Q: The target is an ANTAR domain-containing protein: MSRNLLQNFRGARALIIASGEGGIDTLESVLGKLGLVVARADVPEAGRHLDLALVEERADLLFIDGDLDSVLPCDLGAARTPPVPVIGLVGIEAPGRLKALMNQGATAFLRKPVYAGAVYTTLFLGVNQYLLRKEMASELNAQQDRRRRRKAVIKTILLLMEEHHVDDDEAYVMLRRDSMRRRQSLEDYCEDYISGRSKLTASSPEAEPRTAARR

The starting nanobody, numbered sequentially along its chain, is: QVQLQESGGGLVQPGGSLRLSCAASGDTSRISKVGWYRQAPGHQRELVAVKKNFGPAKYTESVKGRFTISRDNARKMVYLQMNSLKPEDTAVYYCNAESSSDDGDLNDTENYWGQGTQVTVSS

Backbone model:
Amino acid sequence: MSRNLLQNFRGARALIIASGEGGIDTLESVLGKLGLVVARADVPEAGRHLDLALVEERADLLFIDGDLDSVLPCDLGAARTPPVPVIGLVGIEAPGRLKALMNQGATAFLRKPVYAGAVYTTLFLGVNQYLLRKEMASELNAQQDRRRRRKAVIKTILLLMEEHHVDDDEAYVMLRRDSMRRRQSLEDYCEDYISGRSKLTASSPEAEPRTAARR
Amino acid sequence: QVQLQESGGGLVQPGGSLRLSCAASGDTSRISKVGWYRQAPGHQRELVAVKKNFGPAKYTESVKGRFTISRDNARKMVYLQMNSLKPEDTAVYYCNAESSSDDGDLNDTENYWGQGTQVTVSS
């Protein structure tokens, strides 16, 4: 589902990593007029990468010159996003650099020499595409967590059936009673049980013989 | 240079809801991060929620799914919606804002705090 698009970037912190010519002063000036706080960083020495934790703490987005050697760690993984939006700066004769920047997580590109008229639209695209990717990744993780939590409930019921010689209906009743007593969701209680952090509260009914059946 | 004023605290029963507000004034144009912290008697101040200019908010584990931080830049307001409140949430809640310097040094930041608003969750 499409979300509201971010249109106003005032107060956002932009970090520019570029060397050489290409209108970087123009980029800095236009970003400043849009209300961003702009800094230039030294190009890392060959073989070194940006500290991604520091970038996430101190910046809201990156502009990275595609003419440089890889600045981000090369192993971001296909399913991962960088910690902030990345916009690539590319020269006119560098089509292979577009691929490299995309592999580093860039979501938009700004052609060098930087032209003032292109800055806002590139910023708009790059940031909003990043936010969409981030939202999609978060939803996938949430679905995986729901599946894992469902497995924990099933495993706990099986453990209770085996440990207390009860059927699944009775194990579930025992489980719900104890989770409600502790004011935990069923899933949280089961995860704690499997990890050894919780034990079933003593109860008289689960002490009955295995063959006792009532209608 | 940035002044923060919290409101919206009070007494509420377990399971209830409150919405905290934080009004920012002064030079707010460089605020890069906003957050809510809380401090119970005899405890250290702890993070509750934090939000940068864009990207997902981050929450301490004990409040995930119950609390929501939001920001209205036009009104210069920061909010904390607190649902399904528990007695453990009883604390003084503080608004925080981090502001960047205007000289381009992203490591040079200022932190601003409000005076706090009391939230009490009891039957």

A: All structures and binding outcomes here are computed rather than measured, and may be mistaken.

Q: Binder Glu98 forms a salt bridge with target Arg13, and its CDR3 neighbour Leu106 rests against target Arg13, Leu15, Ala39, Arg58 and Ala59. With p.Glu98Trp and p.Leu106Glu, is binding less or more avid?

A: Far less avid, by prediction, with no reliable pose. Losing a charge pair while charging a hydrophobic contact probably hurts.

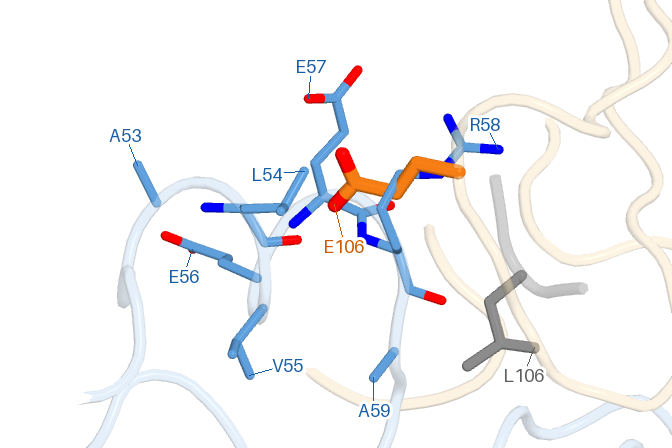
p.Leu106Glu overlaid on the earlier pose near target Arg58 and Ala59, with the old side chain gray, the new orange and target residues blue. Throughout, dashed lines are the polar contacts of just the one model drawn; the text goes by what most predictions agree on, which may be fewer bonds.

Q: In CDR2, binder Lys58 pairs with target Glu56. What would you anticipate from p.Lys58Phe plus p.Leu106Phe?

A: A predicted decline, with placement uncertain. Phenylalanine cannot keep the salt bridge, and a ring may crowd the leucine's site.

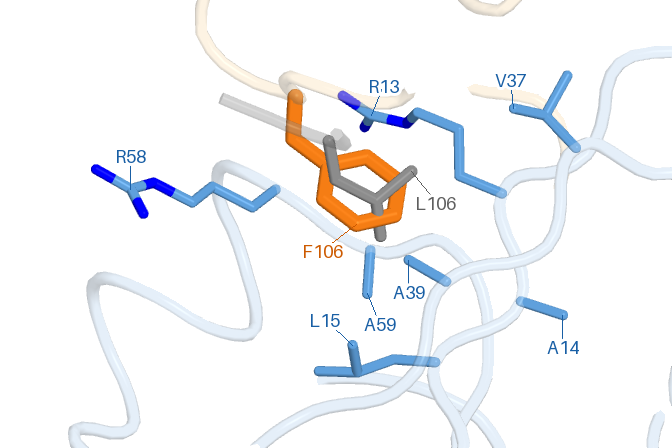
p.Leu106Phe beside target Arg13, Leu15 and Ala39.

Q: Binder Ile31 in CDR1 grazes target Gly11, while binder Lys52 hydrogen-bonds to the target backbone at Glu56 and Ala59. Do p.Ile31Leu and p.Lys52Tyr raise binding?

A: They don't; predicted binding falls sharply, and no clear pose emerges. The lysine's bonds may outweigh its repulsion from nearby target Arg13.

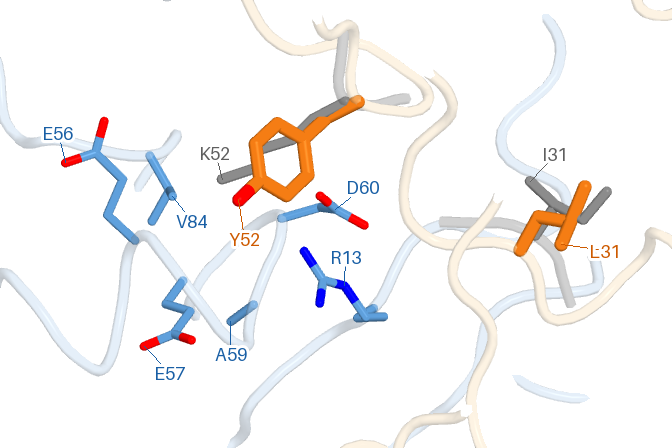
p.Lys52Tyr and p.Ile31Leu overlaid on the earlier pose, with target Arg13, Glu56 and Asp60.

Q: Returning to the binder's Lys58 salt bridge and Leu106 packing, do p.Lys58Asn and p.Leu106Ile improve recognition?

A: No, modelled recognition worsens greatly, without a dependable pose. The lost charge or isoleucine's different branching could be responsible.

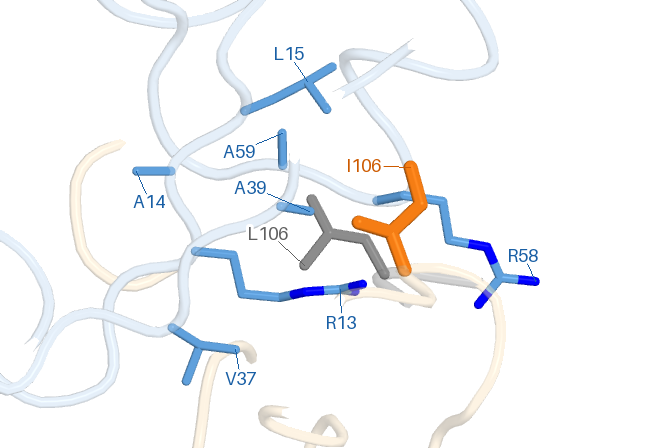
p.Leu106Ile among target Arg13, Leu15 and Arg58.

Q: Suppose p.Glu98Thr replaces the partner of target Arg13, and p.Thr109Val changes a CDR3 residue without lasting contacts. Is the binder poorer?

A: Yes, it is predicted to be poorer. Its placement is unresolved, but the missing salt bridge is a plausible cause.

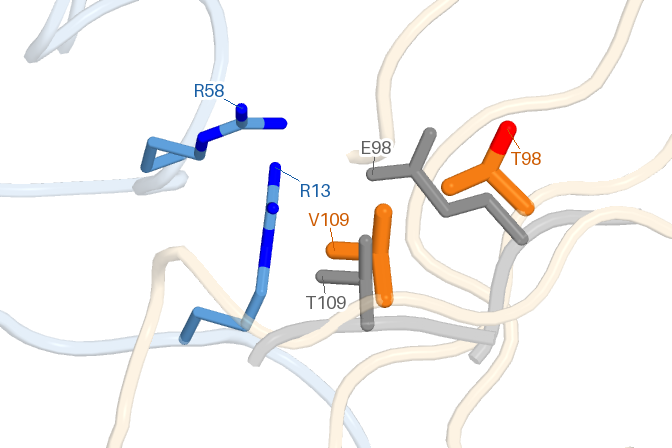
p.Thr109Val and p.Glu98Thr with target Arg13 and Arg58.

Q: Binder Asn107 only brushes target Arg58. Does p.Asn107Trp, with p.Lys52His and p.Leu106Val at those hydrogen-bonding and packing sites, tighten the hold?

A: Seemingly not; the computed grip loosens greatly, leaving no convincing pose. Histidine and valine may lack their predecessors' reach.

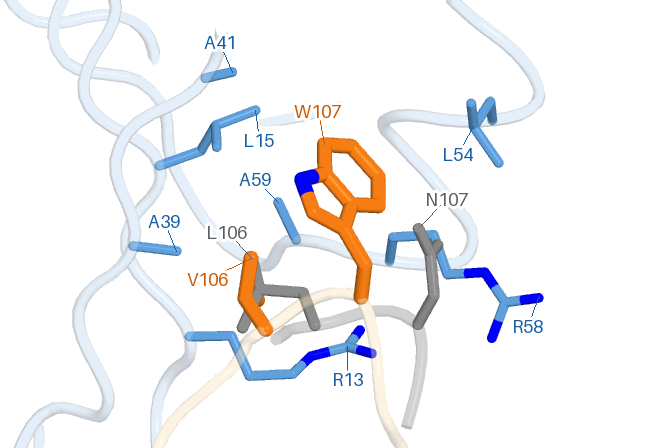
p.Leu106Val and p.Asn107Trp near target Leu15, Ala39 and Arg58.

Q: Binder Gly55 in CDR2 skims target Leu131, and binder Asp108 has no stable partner. Do p.Gly55Val and p.Asp108Gln make binding less or more avid?

A: Less avid in the prediction, with no trustworthy pose to explain it. Valine might strain the loop. The starting design remains the baseline.

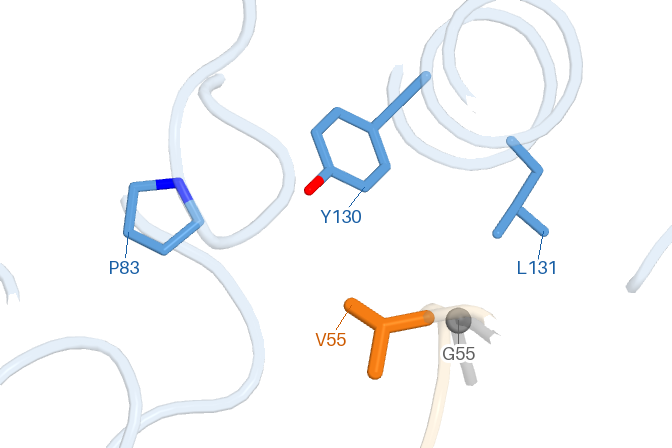
p.Gly55Val near target Tyr130 and Leu131.

Q: Binder Phe54 in CDR2 nestles among target Leu6, Phe9, Ala12, Asp60, Leu61, Pro85 and Val127. Binder Asp102 lacks steady contacts, and Asn107 brushes target Arg58. What would you expect from p.Phe54Trp, p.Asp102Lys and p.Asn107Asp?

A: A predicted improvement, so all three enter the baseline. Trp54 adds target Leu131 and a hydrogen bond to target Asp60's backbone, while Asp107 packs against target Arg58 and forms a salt bridge with it. Either gain could explain the result. Binder Lys102 finds no partner, and Asn53 stops packing against target Ala12.

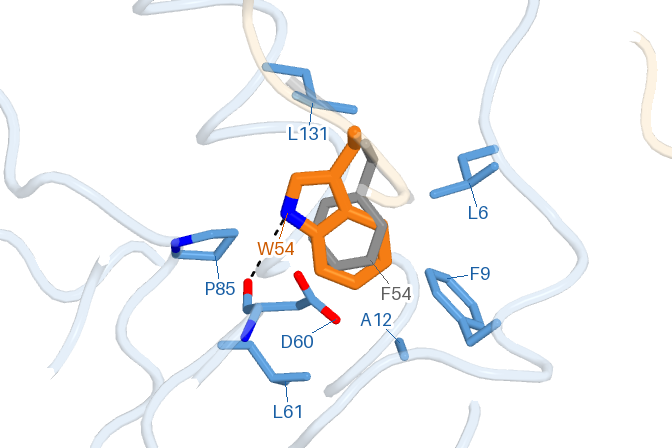
p.Phe54Trp among target Phe9, Asp60, Leu61 and Leu131.

Q: Binder Asn53 hydrogen-bonds to target Asp60 and the Gly11 backbone, beside the pocket holding binder Trp54. Do p.Asn53Val and p.Trp54Leu raise binding?

A: They do in the model, and both are kept. Val53 meets target Ala12, while Leu54 retains most pocket contacts but loses target Pro85 and Leu131. Hydrophobic fit may matter more here than the surrendered hydrogen bonds.

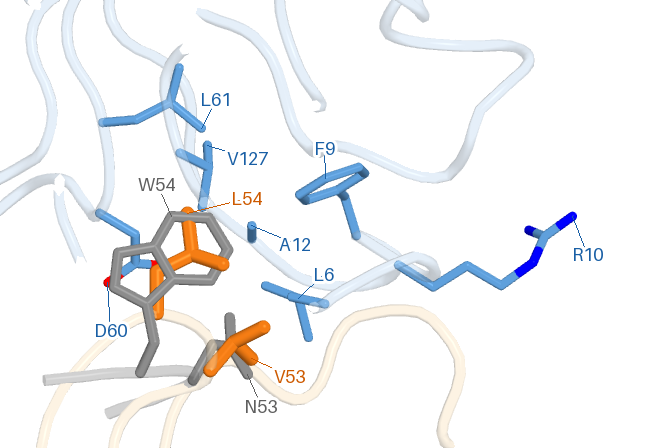
p.Trp54Leu and p.Asn53Val with target Phe9, Ala12 and Leu61.

Q: Binder Val53 now leans on target Ala12, and CDR3's Gly104 shares a backbone hydrogen bond with target Val38. Do p.Val53Leu and p.Gly104Pro improve recognition?

A: No, predicted recognition is far worse, and the pose is uncertain. Proline restricts the backbone and lacks an amide hydrogen, which may disrupt that bond; leucine may also fit poorly.

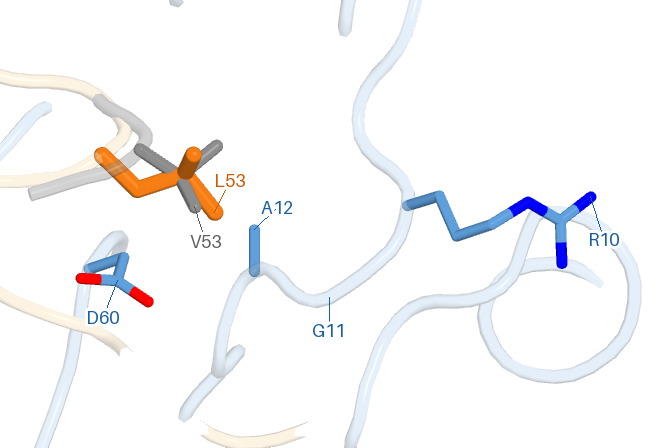
p.Val53Leu near target Gly11, Ala12 and Asp60.

Q: Binder Ser29 in CDR1 lightly touches target Arg10, Gly11 and Gly35, and binder Asp107 pairs with target Arg58. Would p.Ser29Gly and p.Asp107Asn make a poorer binder?

A: No, one predicted to be about as good, so the baseline stays. Gly29 keeps the faint contacts, and Asn107 still lies against target Arg58, where a hydrogen bond perhaps compensates for the salt bridge.

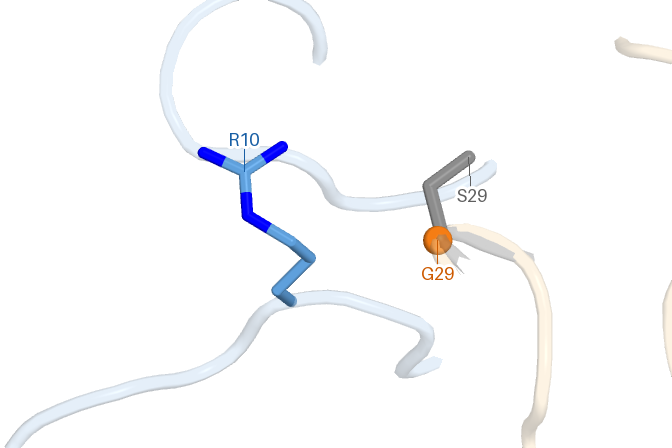
p.Ser29Gly beside target Arg10.

Q: Binder Ser32 in CDR1 contacts target Arg13, while binder Gly55 now has no steady contact. Do p.Ser32Asn and p.Gly55Ala tighten the hold?

A: Seemingly yes, by prediction, and both carry forward. Asn32 stays against target Arg13, Ala55 grazes target Leu131, and binder Val53 gains target Asp60, although binder Lys52 loses its bond to target Ala59. Snugger packing may explain this step.

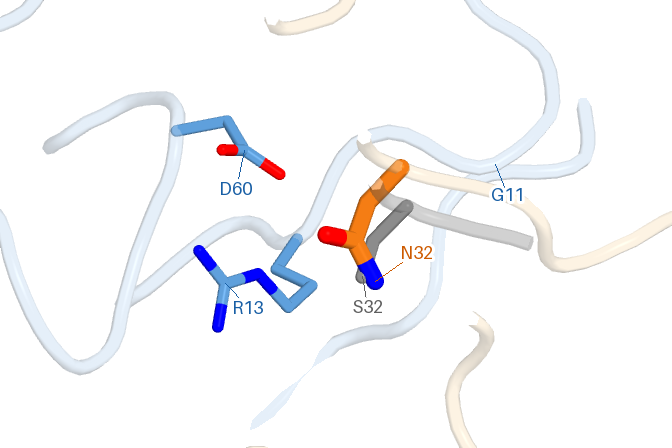
p.Ser32Asn with target Gly11, Arg13 and Asp60.

Q: Binder Leu54 touches target Phe9, Ala12, Asp60, Leu61 and Val127, and binder Gly104 skims the target's Val37 to Ala39 strand. Is binding less or more avid with p.Leu54Ile and p.Gly104Gln?

A: About equally avid, as computed, so neither swap stays. Ile54 trades target Asp60 for Leu6 and Pro85, Gln104 remains peripheral, and binder Asp103 gains a backbone bond with target Val38. The pocket apparently accepts either aliphatic shape.

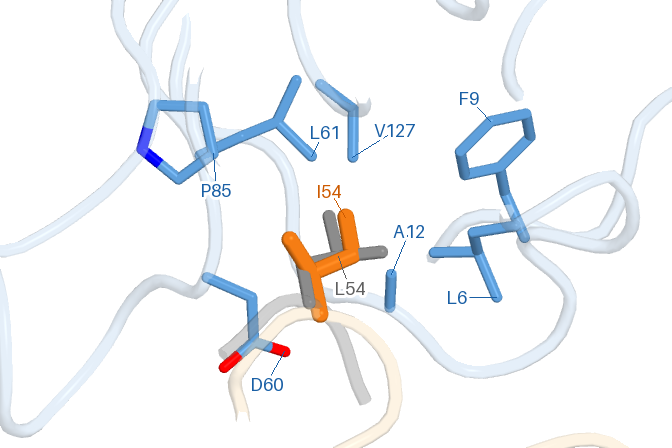
p.Leu54Ile among target Leu6, Phe9, Pro85 and Val127.

Q: At those same pocket and strand positions, what would you anticipate from p.Leu54Phe and p.Gly104Tyr?

A: A large predicted decline. Phe54 adds target Pro85 and Tyr104 lies along the strand, but binder Glu98 and Leu106 lose target Arg13, and Leu106 also loses target Val37. Since phenylalanine fits the starting pose, the likelier cause is tyrosine displacing CDR3.

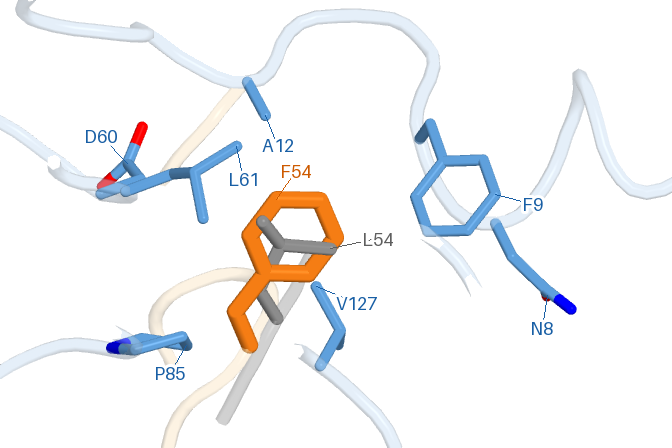
p.Leu54Phe among target Phe9, Leu61 and Pro85.

Q: With binder Asn32 against target Arg13 and binder Gly104 skimming that strand, do p.Asn32Tyr and p.Gly104Asn raise binding?

A: They do, by prediction, and both are adopted. Tyr32 rests on target Arg13, Asn104 touches only lightly, and binder Asp103 bonds backbone to backbone with target Val38. That bond, or an aromatic ring against arginine, may offset the loss of binder Glu98's salt bridge.

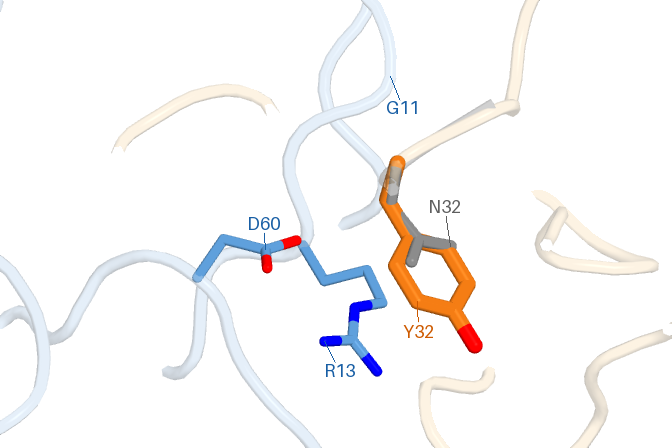
p.Asn32Tyr beside target Gly11, Arg13 and Asp60.

Q: Which design is best overall?

A: This baseline, predicted to bind far better than the start, with a confident interface. It carries p.Ser32Tyr, p.Asn53Val, p.Phe54Leu, p.Gly55Ala, p.Asp102Lys, p.Gly104Asn and p.Asn107Asp: QVQLQESGGGLVQPGGSLRLSCAASGDTSRIYKVGWYRQAPGHQRELVAVKKVLAPAKYTESVKGRFTISRDNARKMVYLQMNSLKPEDTAVYYCNAESSSKDNDLDDTENYWGQGTQVTVSS

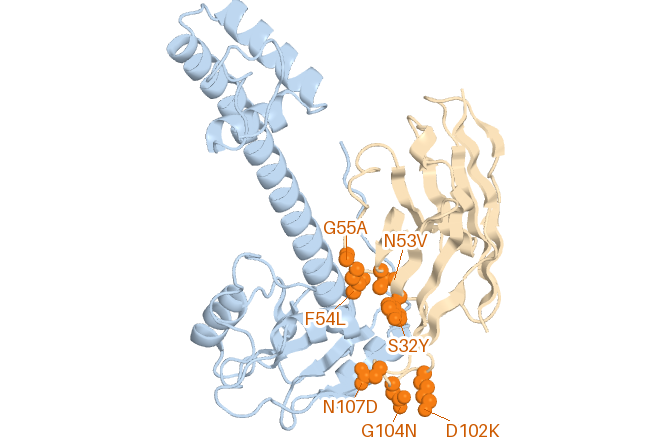
The final complex, with the target pale blue, the binder pale orange and changed side chains as orange spheres.

Q: What does this target want from a binder?

A: The predictions favor compact hydrophobic residues in CDR2: Val53 against target Ala12, and leucine or isoleucine at 54 among target Phe9, Leu61 and Val127. Flanking them, binder Lys52 and Lys58 pair with target Asp60 and Glu56, respectively. They also favor binder Tyr32 on target Arg13, Leu106 across the target's strands, and aspartate or asparagine at 107 facing target Arg58.

They disfavor proline or tyrosine at binder position 104, and every step replacing binder Lys52, Lys58, Glu98 or Leu106 fares worse, although Glu98's salt bridge ultimately seems dispensable. Because the swaps always come in groups, each single-position preference remains an inference.